The target is a thiol peroxidase from Mycoplasmatota: MKKLLFGEREVTSNGDEVKLGTVINLRGVKAGTFDESKPVLKNDYTVFTTLPSIDTRVCDLQILRLAEISKEYAEFNYVSFSLDLPTALASYLTEHQVGEIQMFSDYLDKKVSKETNLLVNELQLMNRSVFILDKDNKVVYKQINKQIRENIDFERLVEAMEKISK

The starting binder is a nanobody: DVQLVESGGGLVQAGGSLRLSCAASGFTESDYKTYWGRQAPGKGREWVSGIFIGSSFQAYASSVKGRFTISRDNAKNTLYLQMNNLKPEDTALYYCARAVNIGGPTEAYWGQGTQVTVSS

Computed backbone of the complex, before any changes:
């Protein structure tokens, strides 16, 4: 288990950080549905992001910024996972422009949360992170927060995406 | 015809400053990203800094963060790069670029570039 912070509160993840080269099996319940499915991956690389809860300010900023990036880096797939109910994600989509982001819930069995070691044991929420996956869903870039409430560093993400988009 | 024209390059001592300009013409309104890149002799292209459309978000490569500042003057359709505390490793051909995605593959447009040479 790995020690994390949620503000001043110490919490733990369900395992050690995944390493570069790890294959991530993306499946969940698409926003506004009740059926498990896989994201539609039309491009070679995927920006895969996770967040604790969509209805918080930090999560809203995360999705808003990624939506802007998705419009300008259309050569990537964009996938968001959280443990929000699919109906909460659907409500968010009716109120916000999310660009090219496909939003999924891991609520049914938390399998993605557990397999990626992003499940926060004490909160039963996903840690905040962003990854770039190759065409085989293998991790080629990772940013996994130690302080869950901290924003994603989008400058480092864009730098990594620029190195890949050639 | 679309055109991107860079200017403001030159020879400067280490620790010095330069301001690059990129004048754009012939572009119509569309979704696009606008950025500075550079290419040192014998090396591949390196993204330096970009500005995102409709946002105050500006992003910098870690190699230039804190030293370079990107800005844009929409009235003049001009992109700027203020380069401070220049180092010999900043020596490169600097170019501006726009990438346009109008319902199809992303198309990239490049200027000819302006040379920046930083002497020790």
């Amino acid at each position: 288990m790995k020690k994390l912070l949620f503000g001043e509160r110490e919490v733990t993840s369900n395992g050690d950080e995944v390493k570069l080269g790890t294959v991530i099996n993306l499946r969940g319940v698409k926003a506004g549905t009740f059926d498990e499915s896989k994201p539609v991956l039309k491009n070679d690389y995927t920006v895969f992001t996770t967040l604790p809860s969509i209805d918080t300010r930090v999560c809203d900023l995360q999705i808003l910024r990624l939506a802007e990036i998705s419009k300008e880096y259309a050569e990537f797939n964009y996938v968001s996972f959280s443990l929000d109910l699919p109906t909460a994600l659907a409500s968010y989509l009716t109120e916000h422009q999310v660009g090219e982001i496909q939003m999924f819930s891991d609520y049914l069995d938390k399998k993605v949360s557990k397999e990626t070691n992003l499940l926060v044991n004490e909160l039963q929420l996903m840690n905040r992170s962003v990854f770039i996956l190759d065409k085989d869903n293998k991790v080629v870039y990772k940013q996994i927060n130690k302080q869950i409430r901290e924003n994603i560093d989008f400058e480092r993400l864009v730098e990594a995406m620029e190195k890949i988009s050639k | 015809d679309v055109q991107l024209v860079e200017s403001g390059g030159g020879l400067v001592q280490a620790g010095g400053s330069l301001r690059l300009s990129c004048a754009a013409s012939g572009f119509t309104e569309s979704d696009y990203k606008t950025y500075w890149g550079r290419q040192a002799p014998g090396k591949g292209r390196e993204w330096v800094s970009g500005i995102f459309i409709g946002s105050s978000f500006q992003a910098y490569a870690s190699s230039v963060k804190g030293r370079f500042t990107i800005s844009r003057d929409n009235a003049k359709n001009t992109l700027y790069l203020q380069m401070n505390n220049l180092k010999p490793e900043d020596t490169a051909l600097y170019y501006c670029a726009r990438a346009v995605n109008i319902g199809g593959p992303t198309e990239a447009y490049w200027g000819q570039g302006t040379q920046v040479t930083v002497s020790s």

Both chains are numbered sequentially, so nanobody positions do not follow an antibody numbering scheme. Every structure here is computed, and the effect of each swap is judged from the predicted interface rather than measured.

The site is built mainly from two helical stretches of the target. One carries Arg65, Glu68, Ile69, Lys71 and Glu72, and runs into a loop with Tyr73, Ala74 and Glu75. The other carries Phe154, Glu155, Arg156, Val158, Glu159 and Glu162. The surface is thus rich in glutamate, with nonpolar footholds at Ile69, Tyr73, Phe154 and Val158.

In the starting model, the binder's CDR1 places Lys33 beside target Glu162, while CDR2 lays Phe52 and Phe57 across the nonpolar residues. The binder's framework meets the second helix through Trp47, Tyr60, Ser62 and Lys65. Each variant is compared with the parent, meaning the best design up to that point.

The first swap, K33R in CDR1, is predicted to stabilize the complex. Lys33 rests against target Glu72 and Tyr73 and forms a salt bridge with Glu162. Arg33 keeps these contacts, adding a salt bridge to target Glu75 and a hydrogen bond to the backbone of Glu72. Arginine's broad guanidinium group can donate hydrogen bonds in several directions, which may suit this cluster of acceptors. The variant becomes the parent.

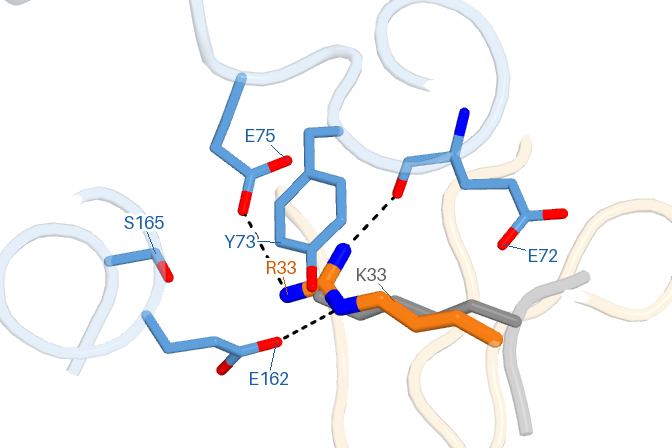
K33R beside target Glu72, Tyr73, Glu75 and Glu162, with the old side chain in gray, the new one in orange and target residues in blue. The close-ups each come from a single predicted structure, whose polar contacts are dashed; a bond that most other predictions lack is treated as absent in the text.

Combining I53A and Q58I in CDR2 is computed to be strongly unfavorable. In the parent, Ile53 only grazes target Glu72, and Gln58 only grazes target Glu155. The variant cannot be placed reliably on the target, so there are no new contacts to read, and the old ones seem too light to explain the loss. The parent stays.

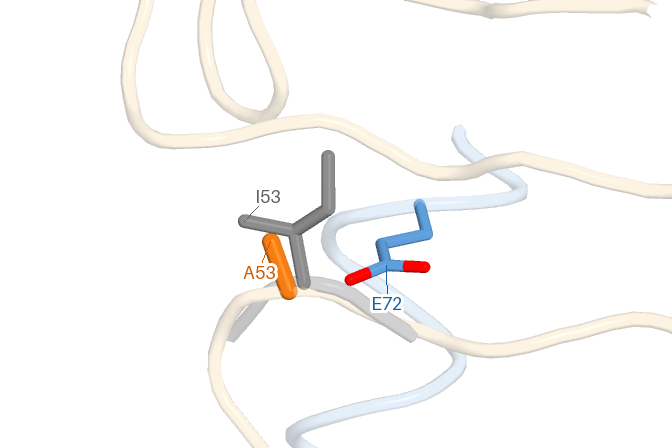
I53A near target Glu72, with the variant laid onto the parent's pose.

F57L in CDR2 with T106R in CDR3 leaves predicted stability about the same. Leu57 still meets target Arg65 but loses the ring's contact with Phe154. Arg106 trades threonine's hydrogen bond to target Glu75 for a salt bridge to Glu162, and also lies against Ser165 and bonds to its backbone. The binder's Asn101 gains hydrogen bonds to target Glu75 and the Glu72 backbone. Gains in one loop may be offsetting a loss in the other, and neither swap is kept.

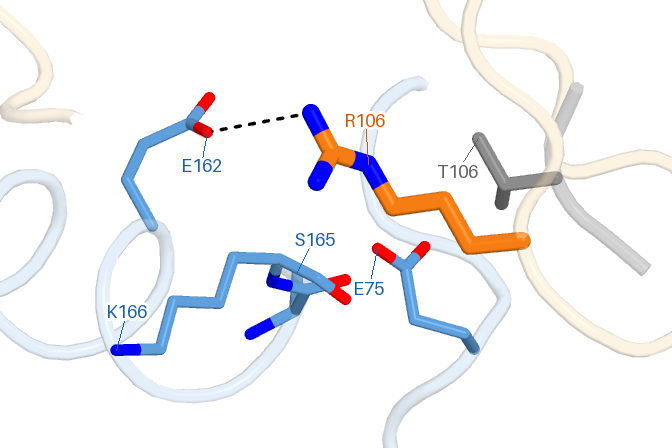
T106R with target Glu75, Glu162, Ser165 and Lys166.

On its own, I53A is computed to be favorable. Alanine brushes target Glu72 just as isoleucine does, and the difference appears further along the binder, where Ala59 settles against target Val158 and Tyr60 against target Glu155. Trimming a bulky, branched side chain may let this stretch sit closer, though any such benefit depends on context, given the earlier result with Q58I. I53A is carried forward.

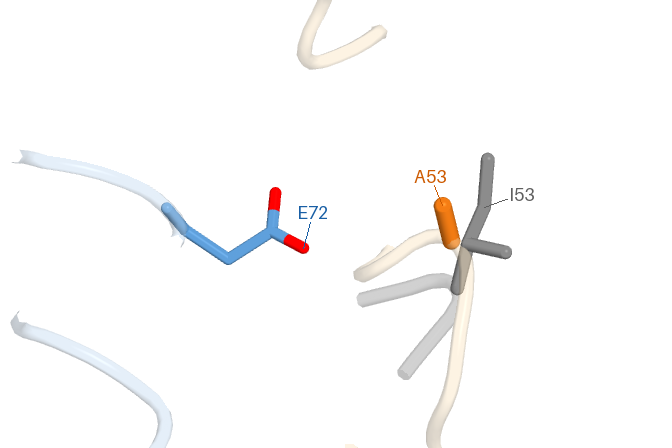
I53A beside target Glu72.

Pairing the reversal R33K with Y35H, both in CDR1, is computed to be roughly neutral. Lys33 lacks arginine's salt bridge to target Glu75, but keeps the one to Glu162 and makes hydrogen bonds with Glu72 and Tyr73. His35 loses tyrosine's hydrogen bond to target Lys166, and the binder's Ala59 comes away from target Val158. The contacts do not explain why these losses cost so little, but lysine appears serviceable in this setting. The parent retains Arg33 and Tyr35.

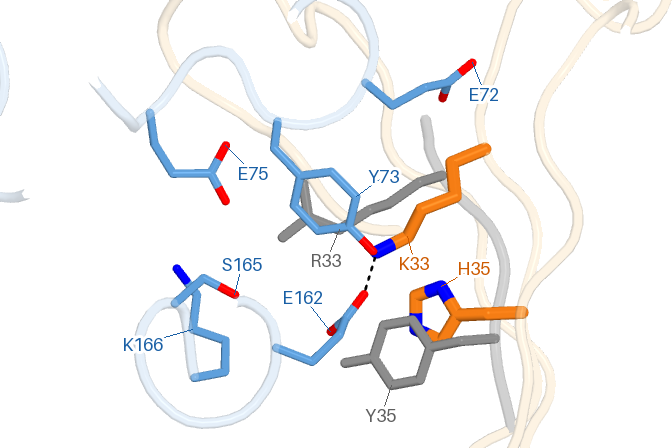
R33K and Y35H with target Glu72, Tyr73, Glu75, Glu162 and Lys166.

Together, S55G in CDR2 and G104R in CDR3 are predicted to stabilize the complex. Ser55 lightly touches target Glu68, and Gly104 skims target Asn43 and Glu75. Neither replacement holds a steady contact, and the binder's Phe57 loses touch with target Val158, so direct contacts do not account for the gain. Glycine might ease a turn, or added positive charge might suit the acidic site, but the two effects cannot be separated. Both swaps enter the parent.

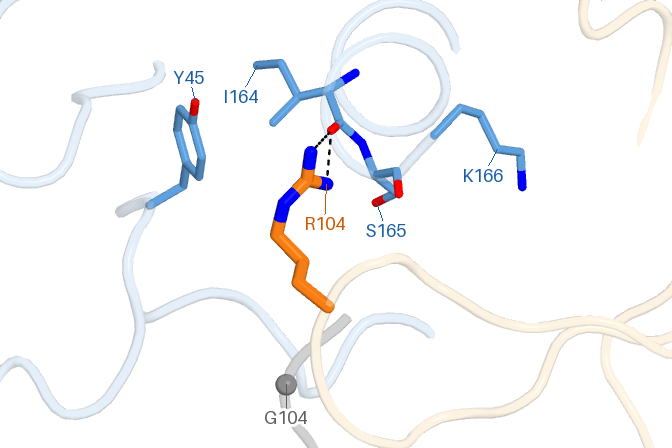
G104R near target Tyr45, Ile164, Ser165 and Lys166, with the old binder laid onto the new pose.

The variant with S56T in CDR2 and E107Q in CDR3 shows essentially no change in predicted stability. Ser56 is only just in reach of target Arg65 and Glu68, whereas Thr56 forms a hydrogen bond to Glu68. Binder position 107 has no lasting contact either way. An extra hydrogen bond often earns little when its partners must give up bonds to water, which may be the case here. Both swaps are set aside.

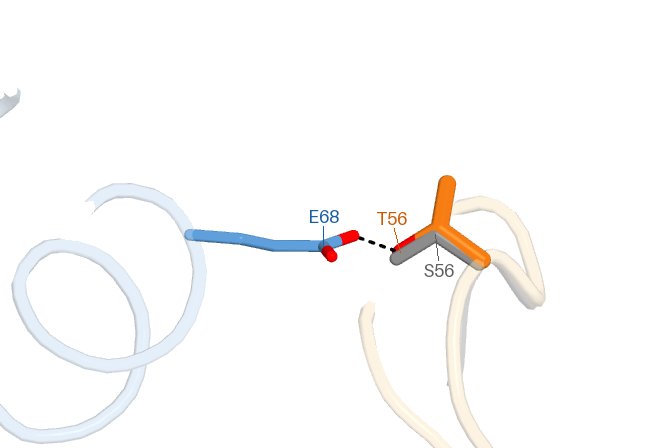
S56T beside target Glu68.

E29I in CDR1, joined by Q58I, is computed to be favorable. Binder position 29 has no steady contact before or after, and Ile58 grazes target Glu155 as glutamine does. Removing a negative charge could help near an acidic surface, but the contacts offer no explanation. Both swaps are kept, so the parent now holds Ala53 and Ile58, the very pair that fares so badly in the earlier background. A result obtained in one parent need not transfer to another.

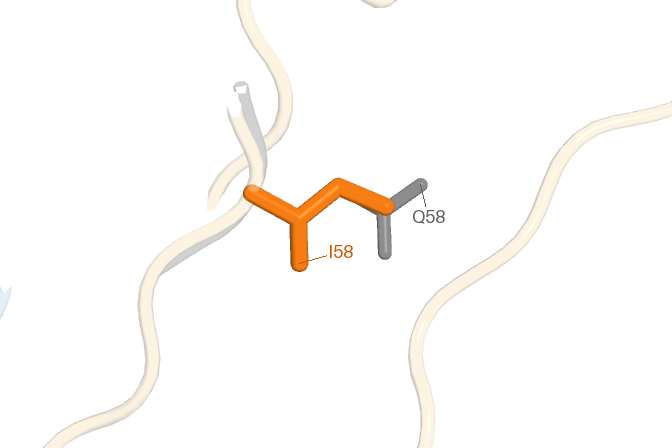
Q58I, with no target residue close enough to be drawn.

R33G is predicted to destabilize the complex severely. In this parent, Arg33 lies along target Glu72 and Tyr73, forms salt bridges with Glu72 and Glu162, and hydrogen-bonds to Tyr73 and the Glu72 backbone. Glycine has no side chain to do this work, and no dependable binding pose emerges. Taken with the lysine variants, this suggests that the position needs a long, positively charged side chain. Arg33 stays.

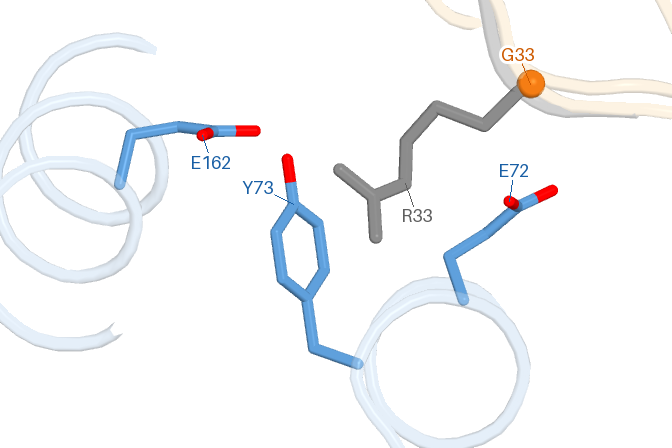
R33G with target Glu72, Tyr73 and Glu162, the variant laid onto the parent's pose.

Made alone, F57L is computed to be unfavorable. The Phe57 ring sits against target Arg65, Phe154 and Glu155, touching both helices. Leu57 merely brushes target Arg65 and Ile69, and the binder's Arg33 loses its hydrogen bond to target Tyr73. Leucine is hydrophobic too, but seems too small to span the gap. This fits the idea that T106R masks a cost in the earlier pairing, although the parents differ. The swap is dropped.

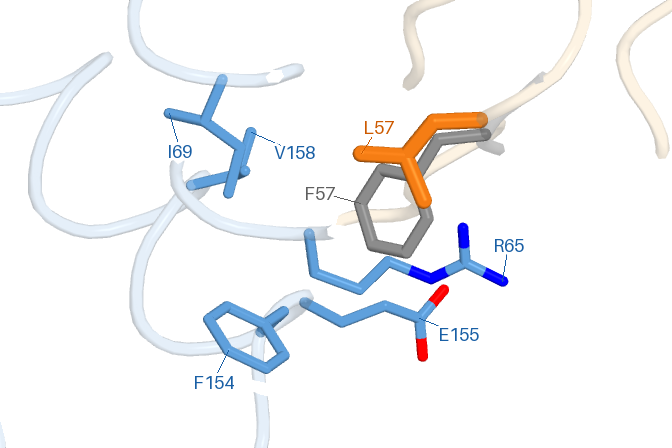
F57L among target Arg65, Ile69, Phe154, Glu155 and Val158.

F57R with the CDR3 swap I102Y is predicted to destabilize the complex greatly. Phe57's ring is again removed from its seat on target Arg65, Phe154 and Glu155, while the binder's Ile102 has no steady contact to lose. The variant's placement is too uncertain to interpret. Putting a positive charge beside target Arg65 is a plausible cause, but a contribution from Tyr102 cannot be excluded. The parent is unchanged.

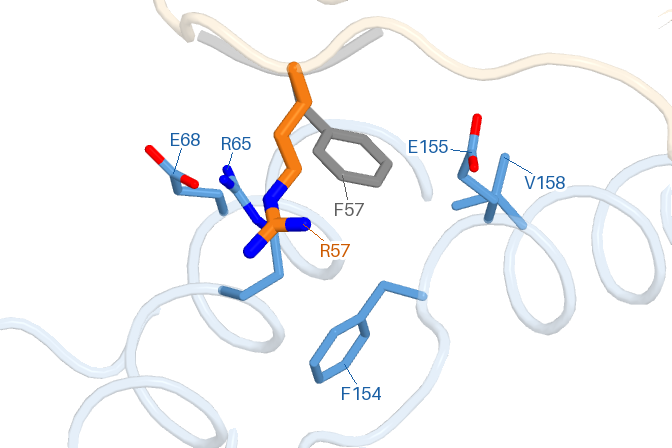
F57R with target Arg65, Glu68, Phe154, Glu155 and Val158, the variant laid onto the parent's pose.

Replacing both CDR2 rings, with F52L and F57I, is computed to be highly unfavorable. Phe52 covers target Ile69, Glu72 and Tyr73, of which Leu52 keeps only Glu72. Ile57 rests on target Arg65 and Ile69 but no longer reaches Phe154 or Glu155. The binder's Arg33 also loses its packing and salt bridge with target Glu72. Smaller aliphatic side chains apparently leave this surface underfilled, though the cost cannot be divided between them. Neither is retained.

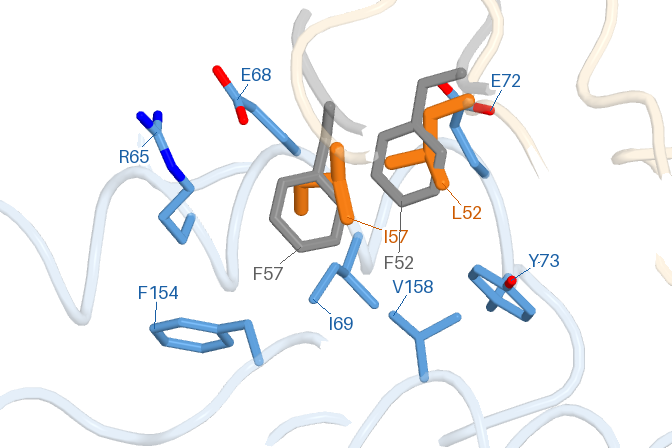
F52L and F57I with target Arg65, Ile69, Glu72, Tyr73 and Phe154.

A variant carrying F52R and, in CDR3, P105S is predicted to destabilize the complex sharply. It removes both the ring that covers target Ile69, Glu72 and Tyr73 and the proline that leans on target Ser165, and it yields no trustworthy pose. The ring's central location makes it the likelier source of trouble, but this pair alone cannot show that. The parent stands.

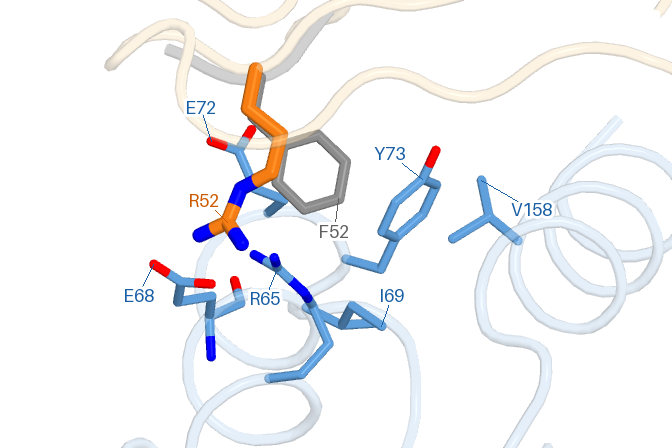
F52R with target Ile69, Glu72, Tyr73 and their neighbors, the variant laid onto the parent's pose.

The CDR3 swaps P105R and A108D are together predicted to stabilize the complex. Arg105 gives up proline's contact with target Ser165 and comes just within reach of Glu75, while binder position 108 has no steady contact as either alanine or aspartate. Loose electrostatic attraction or a change in loop shape might contribute, but the contacts are too sparse to say, and neither swap can take sole credit. Both are carried forward.

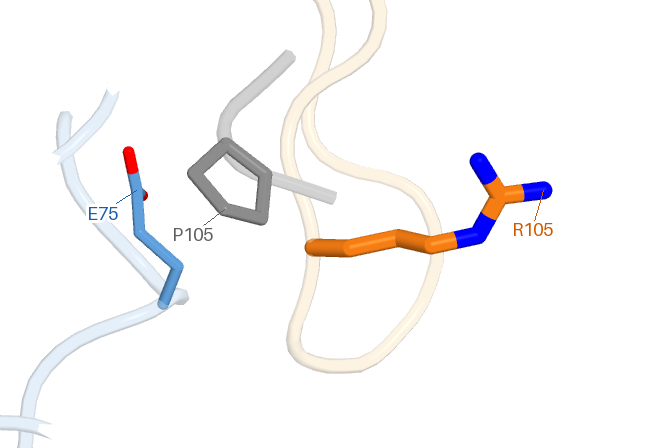
P105R near target Glu75, with the old binder laid onto the new pose.

By itself, F52R is computed to be strongly unfavorable. Without the ring against target Ile69, Glu72 and Tyr73, the nanobody again has no reliable placement, and here a single swap is responsible. An acidic site does not welcome arginine everywhere: at this position the charge would probably be partly buried against nonpolar surface. The parent keeps Phe52.

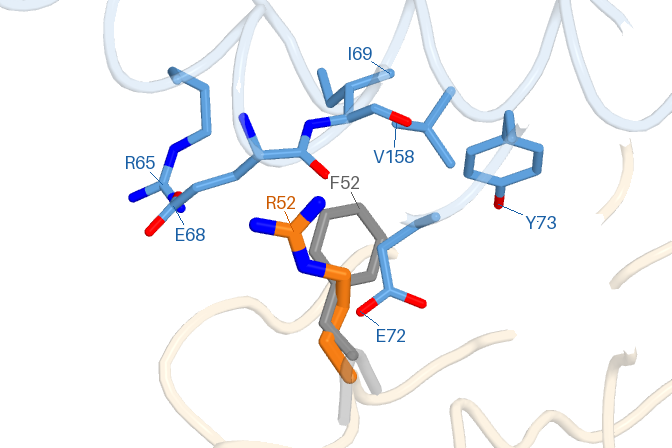
F52R laid onto the parent's pose, among target Arg65, Glu68, Ile69, Glu72, Tyr73 and Val158.

N101K in CDR3 is predicted to leave stability about where it is. Asn101 hydrogen-bonds to the backbone of target Lys71 and rests against Glu72, whereas Lys101 only skims target Ala74. Either asparagine's contacts are worth little, or the added positive charge makes up for them. The swap is not adopted.

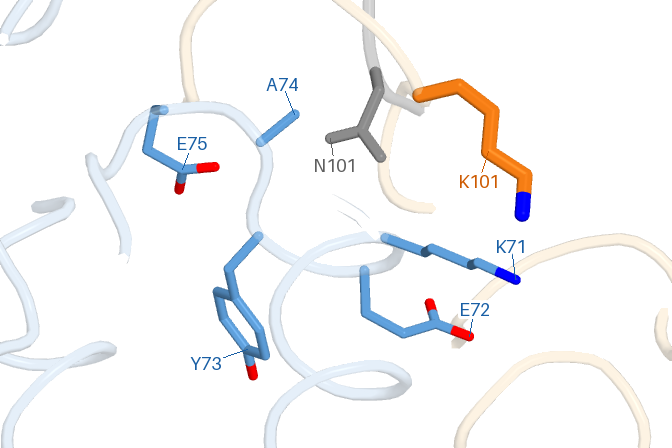
N101K with target Lys71, Glu72, Tyr73, Ala74 and Glu75.

F52K is predicted to destabilize the complex by a wide margin. Like arginine, lysine replaces the flat ring on target Ile69, Glu72 and Tyr73 with a flexible, charged chain, and no convincing pose results. Since the variant containing uncharged Leu52 also does poorly, the ring's size and shape may matter along with its nonpolar character. Phe52 remains.

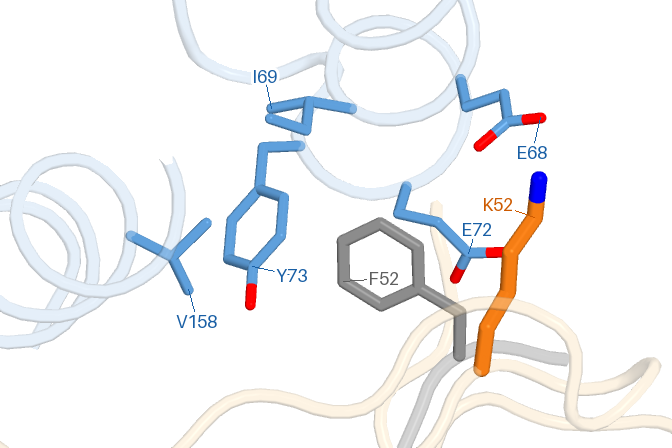
F52K laid onto the parent's pose, among target Glu68, Ile69, Glu72, Tyr73 and Val158.

The best design overall is the parent that results from P105R and A108D, which also carries E29I, K33R, I53A, S55G, Q58I and G104R. It is computed to be far more favorable than the start, and its interface is predicted with confidence.

Its sequence is: DVQLVESGGGLVQAGGSLRLSCAASGFTISDYRTYWGRQAPGKGREWVSGIFAGGSFIAYASSVKGRFTISRDNAKNTLYLQMNNLKPEDTALYYCARAVNIGRRTEDYWGQGTQVTVSS

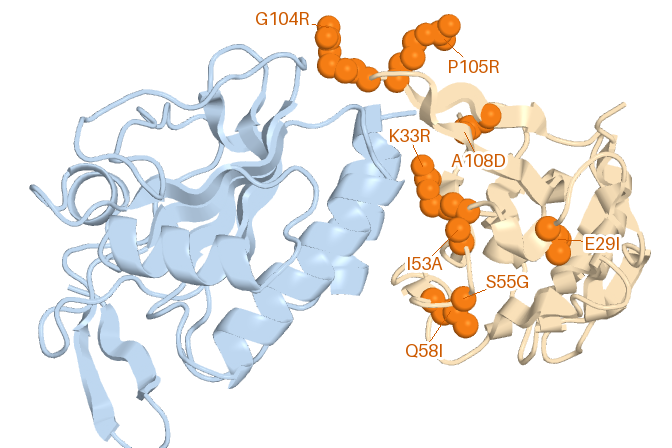
The whole final complex, with the target in pale blue, the binder in pale orange and the side chains that differ from the start as orange spheres.

Against this target, the predictions favor a binder with aromatic rings in CDR2 and a long, positive side chain in CDR1. Phe52 covers target Ile69, Glu72 and Tyr73, and Phe57 reaches from target Arg65 to Phe154 and Glu155. Arg33 links target Glu72 and Glu162. Lysine can serve there, though arginine is preferred in the direct comparison.

Along the second helix, the binder's Trp47 lies on target Val158, Glu159 and Glu162, and its Ala59 on target Glu155 and Val158. The Tyr60 backbone hydrogen-bonds to target Glu155 and Arg156, Ser62 to target Glu159, and the binder's Lys65 forms a salt bridge with target Glu155. No variant changes these positions, so their importance is inferred from the modelled contacts alone.

Around this core, the predictions favor alanine over isoleucine at binder position 53 and accept arginine at 104 and 105, each alongside a partner swap, while extra polar contacts at the rim bring no dependable gain. The changes they argue against are stripping away the side chain at 33, shrinking the rings at 52 and 57 to aliphatic groups, and putting a positive charge in place of those rings, however acidic the surrounding surface looks.